The binder covers a patch on a bacterial HAD family hydrolase made up of a short helix, the loops on either side of it and two strands. The patch mixes leucine and methionine side chains with polar groups and exposed backbone, and the binder, a 63-residue minibinder, meets it with two helices.

Target sequence: MLQIEIPGNQTFALAHLVLDYNGTLACDGAIKHGVIEKLHELSQHLQVHVITADTHGSVHQACAEAFITIHVIAKNDQDRQKQEYIRQLGAQNCVAAGNGLNDALMLQEAGLGIVLMQEEGCATKTLMASDLLFGSIDDLLDSLLQPKRLIASLRNG

Starting binder sequence: KLLQEERDAINDRIAAVMREKKRAKAAGAVEGEEGEERDRRFEDQLDMLVAAYMIVMAEIAAQ

Predicted complex (target, then binder):
Amino acid sequence: MLQIEIPGNQTFALAHLVLDYNGTLACDGAIKHGVIEKLHELSQHLQVHVITADTHGSVHQACAEAFITIHVIAKNDQDRQKQEYIRQLGAQNCVAAGNGLNDALMLQEAGLGIVLMQEEGCATKTLMASDLLFGSIDDLLDSLLQPKRLIASLRNG
Amino acid sequence: KLLQEERDAINDRIAAVMREKKRAKAAGAVEGEEGEERDRRFEDQLDMLVAAYMIVMAEIAAQ
């Protein structure tokens, strides 16, 4: 569990890191360099989940690690299935990250919703639903490894 | 090089809009049509910035 105390705001008790794959962990279907190693470090404090509609594709090959839970969803109503997964894990104990329109409900539901604006961009509805924006997955993962960056962004005042 | 700087500047502007949205929410809920109009204004700003971002990213990819 990762606890983040924000002066003048709330304390997050994060137990789950929930990530979309395409546009979040990957660009053009290929996982970004160095991401698995950072996820491994985070897995000492957080349960790491990757959500995908891809049943047999590159996600399973790229994320074939014992510390990663791959949650497979059906291709229809992905936004609601992602939201339901966050609810099942305990929304206020989740940090979730994504970029696409089908991530908006998940980011709104999670205790900490983070939108990534990378090479593939992001949906405006998802920006509106999120609490924070990072320009890269590396910045997000580094911020969770060094929470002072999150405290500065979430500070009320 | 200059395109990467433009991309970063757009991201900074998006982050500024997100901070303003957060401050407006913290100042108290505005219900009904006034609250919906405030959210619409933020969404319109973000739509324009996202569109600009995607144009810059397309130019970077074309290099």
């Amino acid at each position: 569990m990762l606890q983040i105390e924000i002066p003048g705001n709330q304390t997050f008790a994060l137990a789950h890191l929930v990530l979309d794959y395409n546009g979040t962990l990957a660009c053009d279907g290929a996982i970004k360099h160095g991401v698995i190693e950072k996820l491994h470090e985070l897995s000492q404090h957080l349960q790491v989940h990757v959500i995908t509609a891809d049943t047999h594709g590159s996600v399973h090959q790229a994320c074939a690690e014992a510390f990663i839970t791959i949650h497979v969803i059906a291709k229809n109503d992905q936004d609601r299935q992602k939201q339901e997964y966050i609810r099942q894990l305990g929304a206020q104990n989740c940090v979730a990250a994504g970029n696409g329109l089908n991530d908006a409900l998940m980011l709104q539901e999670a205790g900490l919703g983070i939108v990534l604006m990378q090479e593939e961009g992001c949906a405006t509805k998802t920006l509106m639903a999120s609490d924070l924006l990072f320009g890269s997955i590396d910045d997000l993962l580094d911020s969770l490894l060094q929470p002072k960056r999150l405290i500065a962004s979430l500070r009320n005042g | 090089k200059l395109l990467q700087e433009e991309r970063d500047a757009i991201n900074d502007r998006i982050a500024a809009v997100m901070r303003e949205k957060k401050r407006a929410k913290a100042a108290g809920a505005v219900e009904g049509e006034e609250g919906e109009e405030r959210d619409r204004r933020f969404e319109d700003q973000l739509d324009m910035l996202v569109a600009a971002y995607m144009i810059v990213m397309a130019e970077i990819a074309a290099q």

Every structure and every effect on binding described here is computed, not measured. Each step mutates the template, the best binder so far, which at first is the starting design.

Problem: What does L46Q, in the binder's second helix, do?

Solution: The variant scores below the template. Leu46 rests against target Leu127 and Met128, and with glutamine the binder has no reliable placement. A polar amide probably suits this greasy spot poorly.

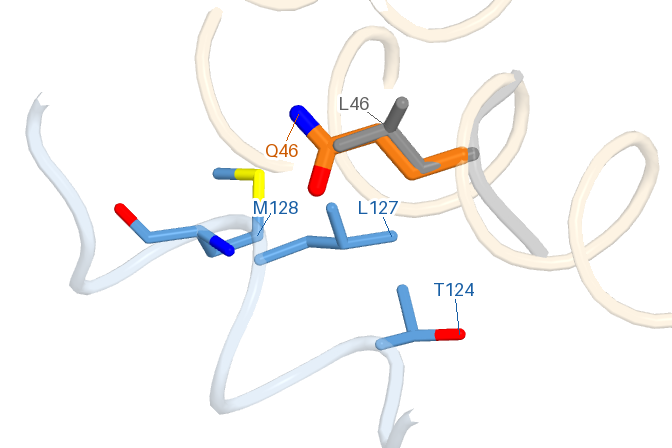
L46Q overlaid on the earlier pose near Thr124, Leu127 and Met128, with the old side chain gray, the new one orange and target residues blue. Here and below, any dashes link polar atoms that lie close in one sampled model; the discussion ignores those that don't recur across predictions.

Problem: How does M18N, in the first helix, fare?

Solution: It is inferior by the score. Met18 reaches target Ser130 and Leu132, whereas the asparagine variant cannot be positioned with confidence. The shorter, polar side chain likely fails to fill that space.

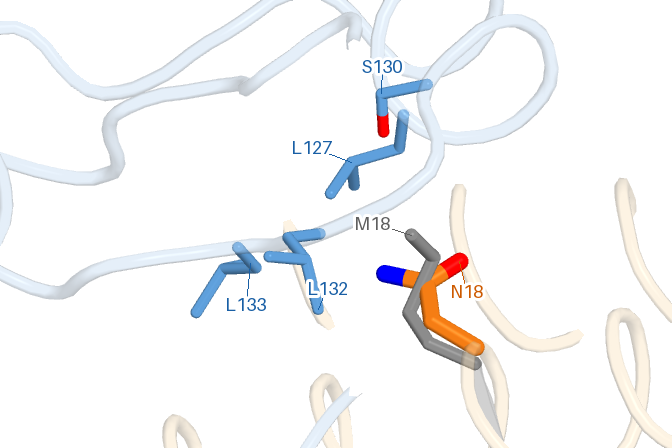
M18N overlaid on the earlier pose, with target Leu127, Ser130, Leu132 and Leu133.

Problem: What follows from Y53L in the second helix?

Solution: The modelled interface deteriorates. Tyr53 lies against target Met117 and hydrogen-bonds to the backbone of Met117 and Gln118. Leucine lacks both the hydroxyl and the reach, which may be why the variant's pose is uncertain.

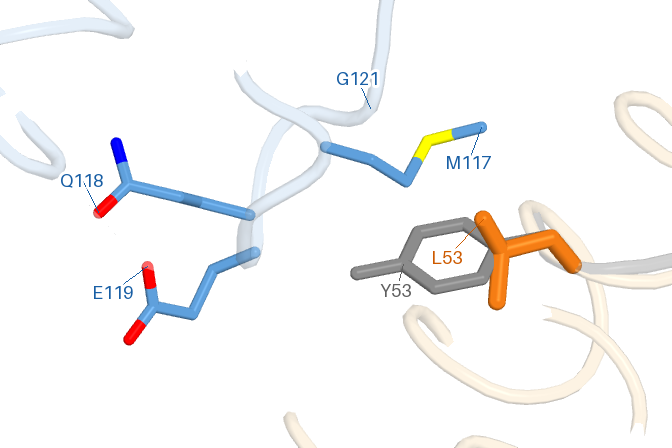
Y53L overlaid on the earlier pose, with target Met117, Gln118, Glu119 and Gly121.

Problem: And M57R, a turn further along?

Solution: This scores below the template. Met57 leans on target Glu119. Arginine could in principle pair with that acid, but no dependable complex emerges, so an opposite charge nearby appears not to be enough.

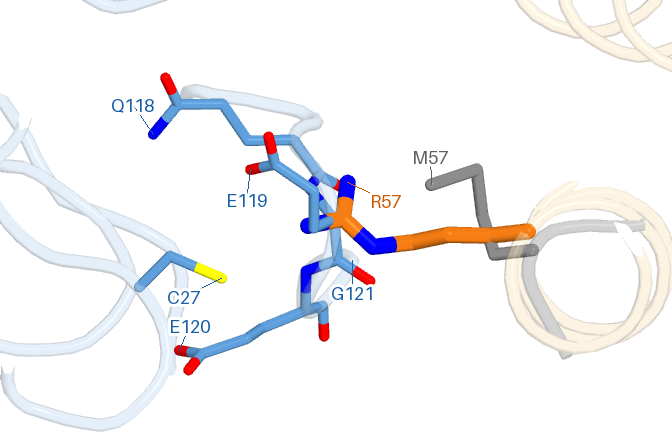
M57R overlaid on the earlier pose, with target Cys27 and Gln118 to Gly121.

Problem: What is the effect of N11L in the first helix?

Solution: The modelled interface improves greatly, and this variant becomes the template. Asn11 only grazes target Met117 and Gly135. Leucine settles against Met117, and binder Ile14 now meets it too, suggesting that a small hydrophobic cluster forms around the methionine.

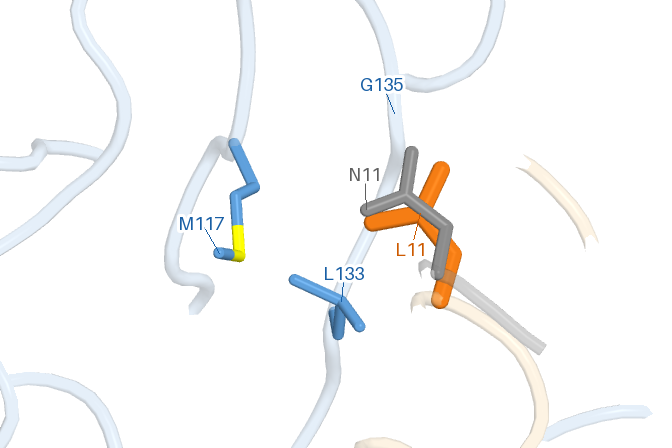
N11L beside target Met117, Leu133 and Gly135.

Problem: How do R23Y in the first helix and D39E and E43Q in the second fare together?

Solution: The trio is inferior by the score and is dropped. Position 23 loses its faint touch on target Asn156, and positions 39 and 43 loosen their contact with Met128. Neutral Gln43 also gives up the salt bridge to target Lys125. No single mutation can be blamed.

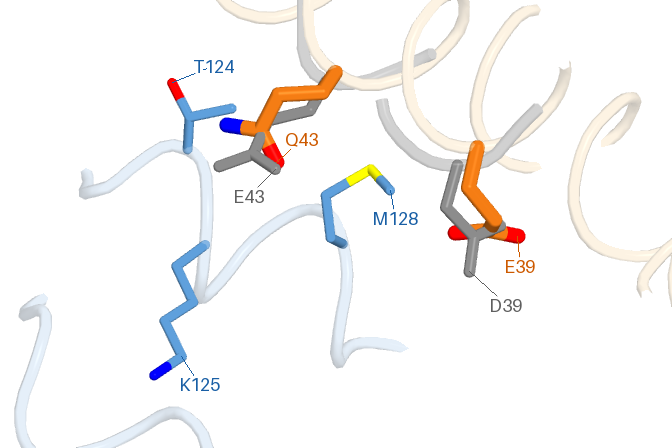
E43Q and D39E beside target Thr124, Lys125 and Met128.

Problem: What does Y53L do with Leu11 in place?

Solution: It scores far below the template. Here Tyr53 makes its backbone hydrogen bonds and nestles against target Met117 and Gly121, and without it the placement is again unreliable. Leu11 apparently cannot compensate.

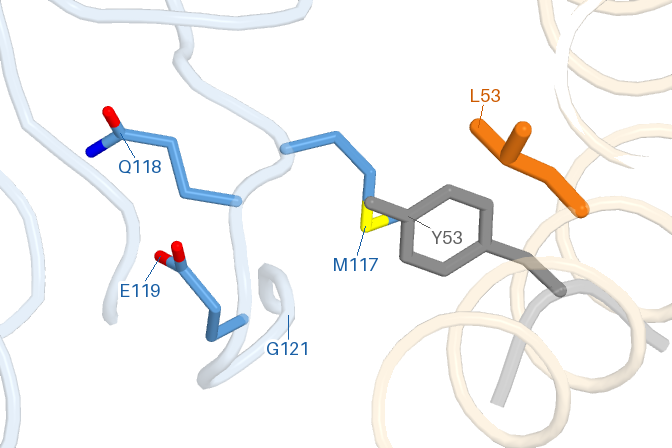
Y53L beside target Met117, Gln118, Glu119 and Gly121.

Problem: What comes of Q4R and K21Y in the first helix, with D39H in the second?

Solution: The combination is superior by the score, and all three mutations are carried forward. Position 4 has no lasting target contact before or after. Tyr21 and His39 lie against target Met128, as their predecessors do, although Lys21's hydrogen bond to its backbone goes.

Nearby, binder Met18 shifts from target Leu132 and Leu133 to Leu127 and Met128, binder Lys22 bonds to the backbone of target Ser130, and binder Phe42 leaves Met128. Rings may suit that methionine better than charged groups, but this step cannot divide the credit.

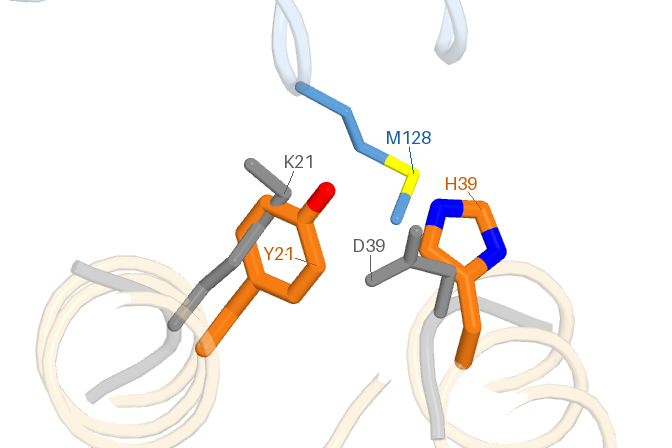
K21Y and D39H around target Met128.

Problem: How does the first helix take D8N, Y21V and K22W?

Solution: The score is about level, so the template stays. Position 8 remains off the target, and Val21 still meets target Met128. Trp22 keeps the backbone bond to Ser130 and spreads over target Ser130 to Leu133. Binder Phe42, Glu43 and Leu46 gain contacts, while Met18 loses Met128. The broader coverage brings no net benefit.

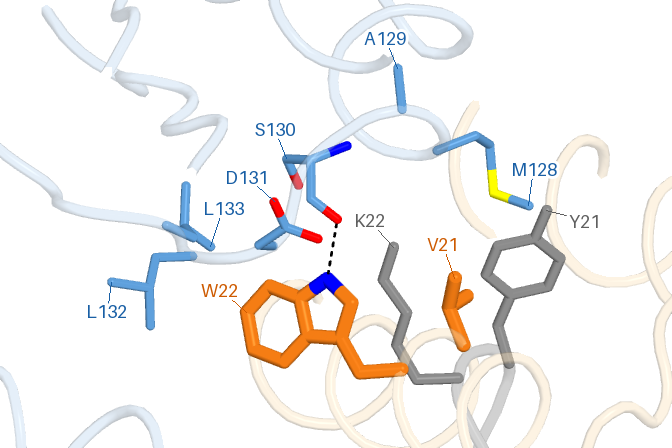
K22W and Y21V beside target Met128 to Leu133.

Problem: What happens with M57H?

Solution: The modelled interface deteriorates. Histidine sits against target Glu119 just as methionine does, so the contacts do not explain the result. Taken with M57R, it hints that a flexible, nonpolar side chain fits here.

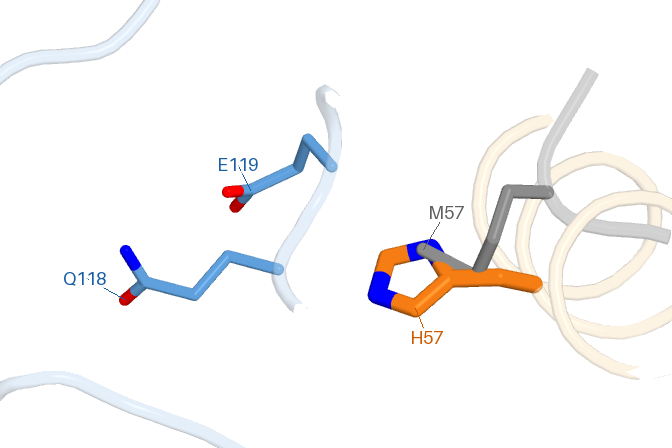
M57H beside target Gln118 and Glu119.

Problem: Where does L46F rank?

Solution: It roughly ties with the template, which keeps leucine. Phenylalanine covers the same target Leu127 and Met128. Binder Met18 trades target Met128 for Leu132 and Leu133, binder Arg19 reaches target Gly157, and the salt bridge from binder Glu43 disappears. Position 46 seems to tolerate bulk more readily than polarity.

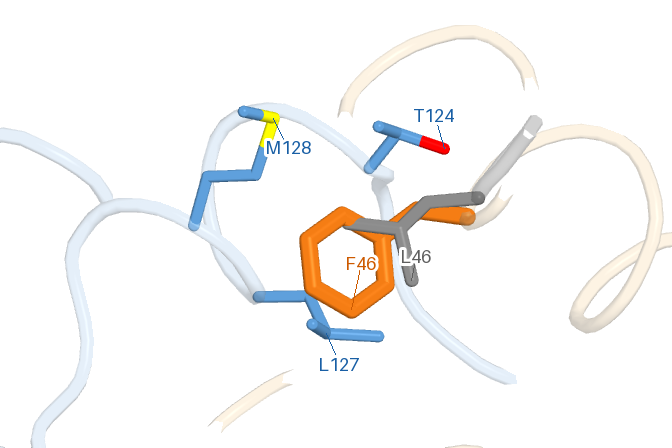
L46F beside target Thr124, Leu127 and Met128.

Problem: What does M18I change?

Solution: The variant is inferior by the score. Met18 spans target Leu127 and Met128, but isoleucine reaches only Leu127. Binder Glu43 loses its salt bridge, though Leu46 picks up target Thr124. As with asparagine, the missing feature may be methionine's length.

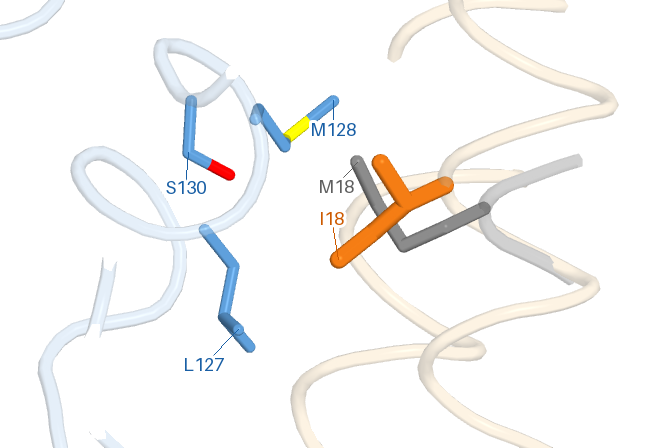
M18I beside target Leu127, Met128 and Ser130.

Problem: How does D8S, early in the first helix, compare?

Solution: It scores above the template and is kept. Neither aspartate nor serine holds a contact with the target, but neighbouring binder Arg7 gains hydrogen bonds to the backbone of target Met117 and Gly135. The effect looks indirect, with serine perhaps letting the arginine reorient. Charge removal alone is an uncertain explanation, since the combination containing D8N brings no gain.

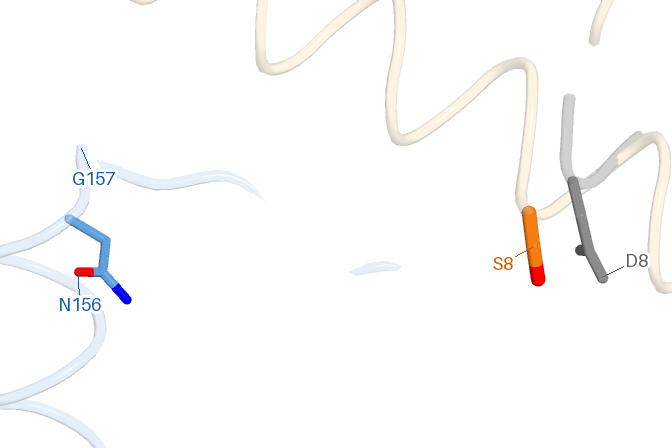
D8S with target Asn156 and Gly157.

Problem: What results from K22R, L46V and D47R together?

Solution: The modelled interface deteriorates, and none is kept. Arg22 adds hydrogen bonds to target Ser130 and Asp131, and Val46 still meets Leu127 and Met128. Arg47, however, merely brushes target Thr124, where Asp47 fits closely and hydrogen-bonds. Binder Ile14 gains target Leu133, while Glu43 and Tyr53 lose some packing. The lost threonine bond is a plausible cost, though it is not tested alone.

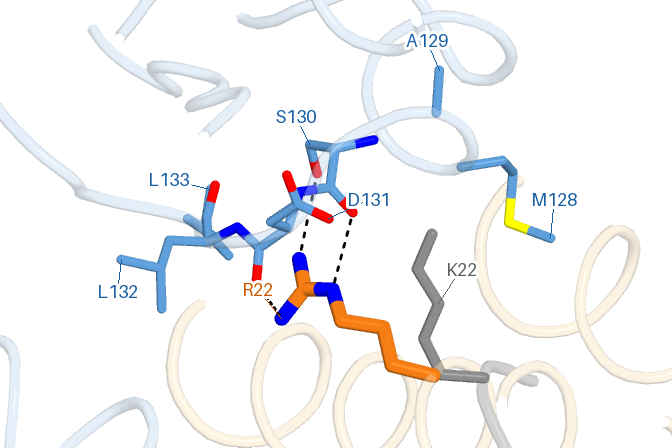
K22R beside target Met128 to Leu133.

Problem: What about E43G in the second helix?

Solution: The score hardly moves, and the template is unchanged. By now Glu43 rests on target Met128 without its earlier salt bridge, and glycine only skims Thr124 and Met128. This side chain seems to contribute little here.

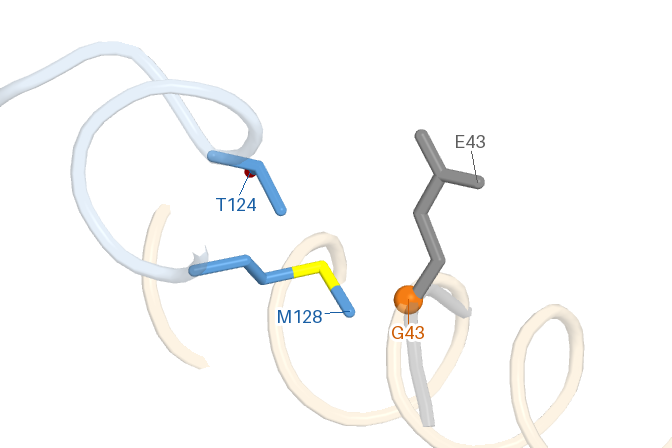
E43G beside target Thr124 and Met128.

Problem: What does H39D, restoring the starting residue, do?

Solution: It scores below the template, so histidine stays. His39 presses against target Met128, which aspartate scarcely reaches. This isolates one member of the Q4R, K21Y and D39H set and supports the idea that the histidine ring helps by covering the methionine.

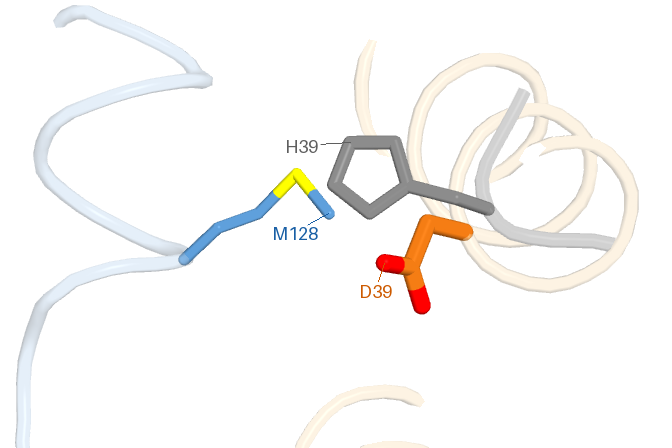
H39D beside target Met128.

The best design overall carries Q4R, D8S, N11L, K21Y and D39H. It scores far above the start, and its interface is predicted with confidence.

Final binder sequence: KLLREERSAILDRIAAVMREYKRAKAAGAVEGEEGEERHRRFEDQLDMLVAAYMIVMAEIAAQ

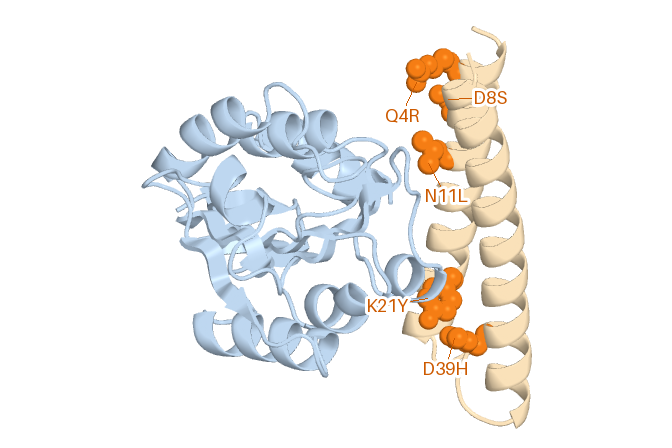
The whole final complex, with the target pale blue, the binder pale orange and side chains that differ from the start as orange spheres.

The predictions favor a binder that covers two hydrophobic spots on this target. At target Met117, they favor leucine at binder position 11, supported by Ile14. At target Leu127 and Met128, they favor a long methionine at 18, leucine or phenylalanine at 46, and histidine over aspartate at 39. Binder Tyr21 joins this group, though its own contribution is not isolated.

Around those spots, the favored design hydrogen-bonds to the target backbone through Tyr53, Arg7 and Lys22, and to target Thr124 through Asp47. Tyr53 has the strongest support, and serine at 8 appears to assist Arg7. Binder Met54 and Met57 lie along the target's acidic loop, while position 43 can do without a side chain. The predictions argue against small or polar replacements such as Asn11, Asn18 and Gln46, and against isoleucine at 18, leucine at 53, and arginine or histidine at 57.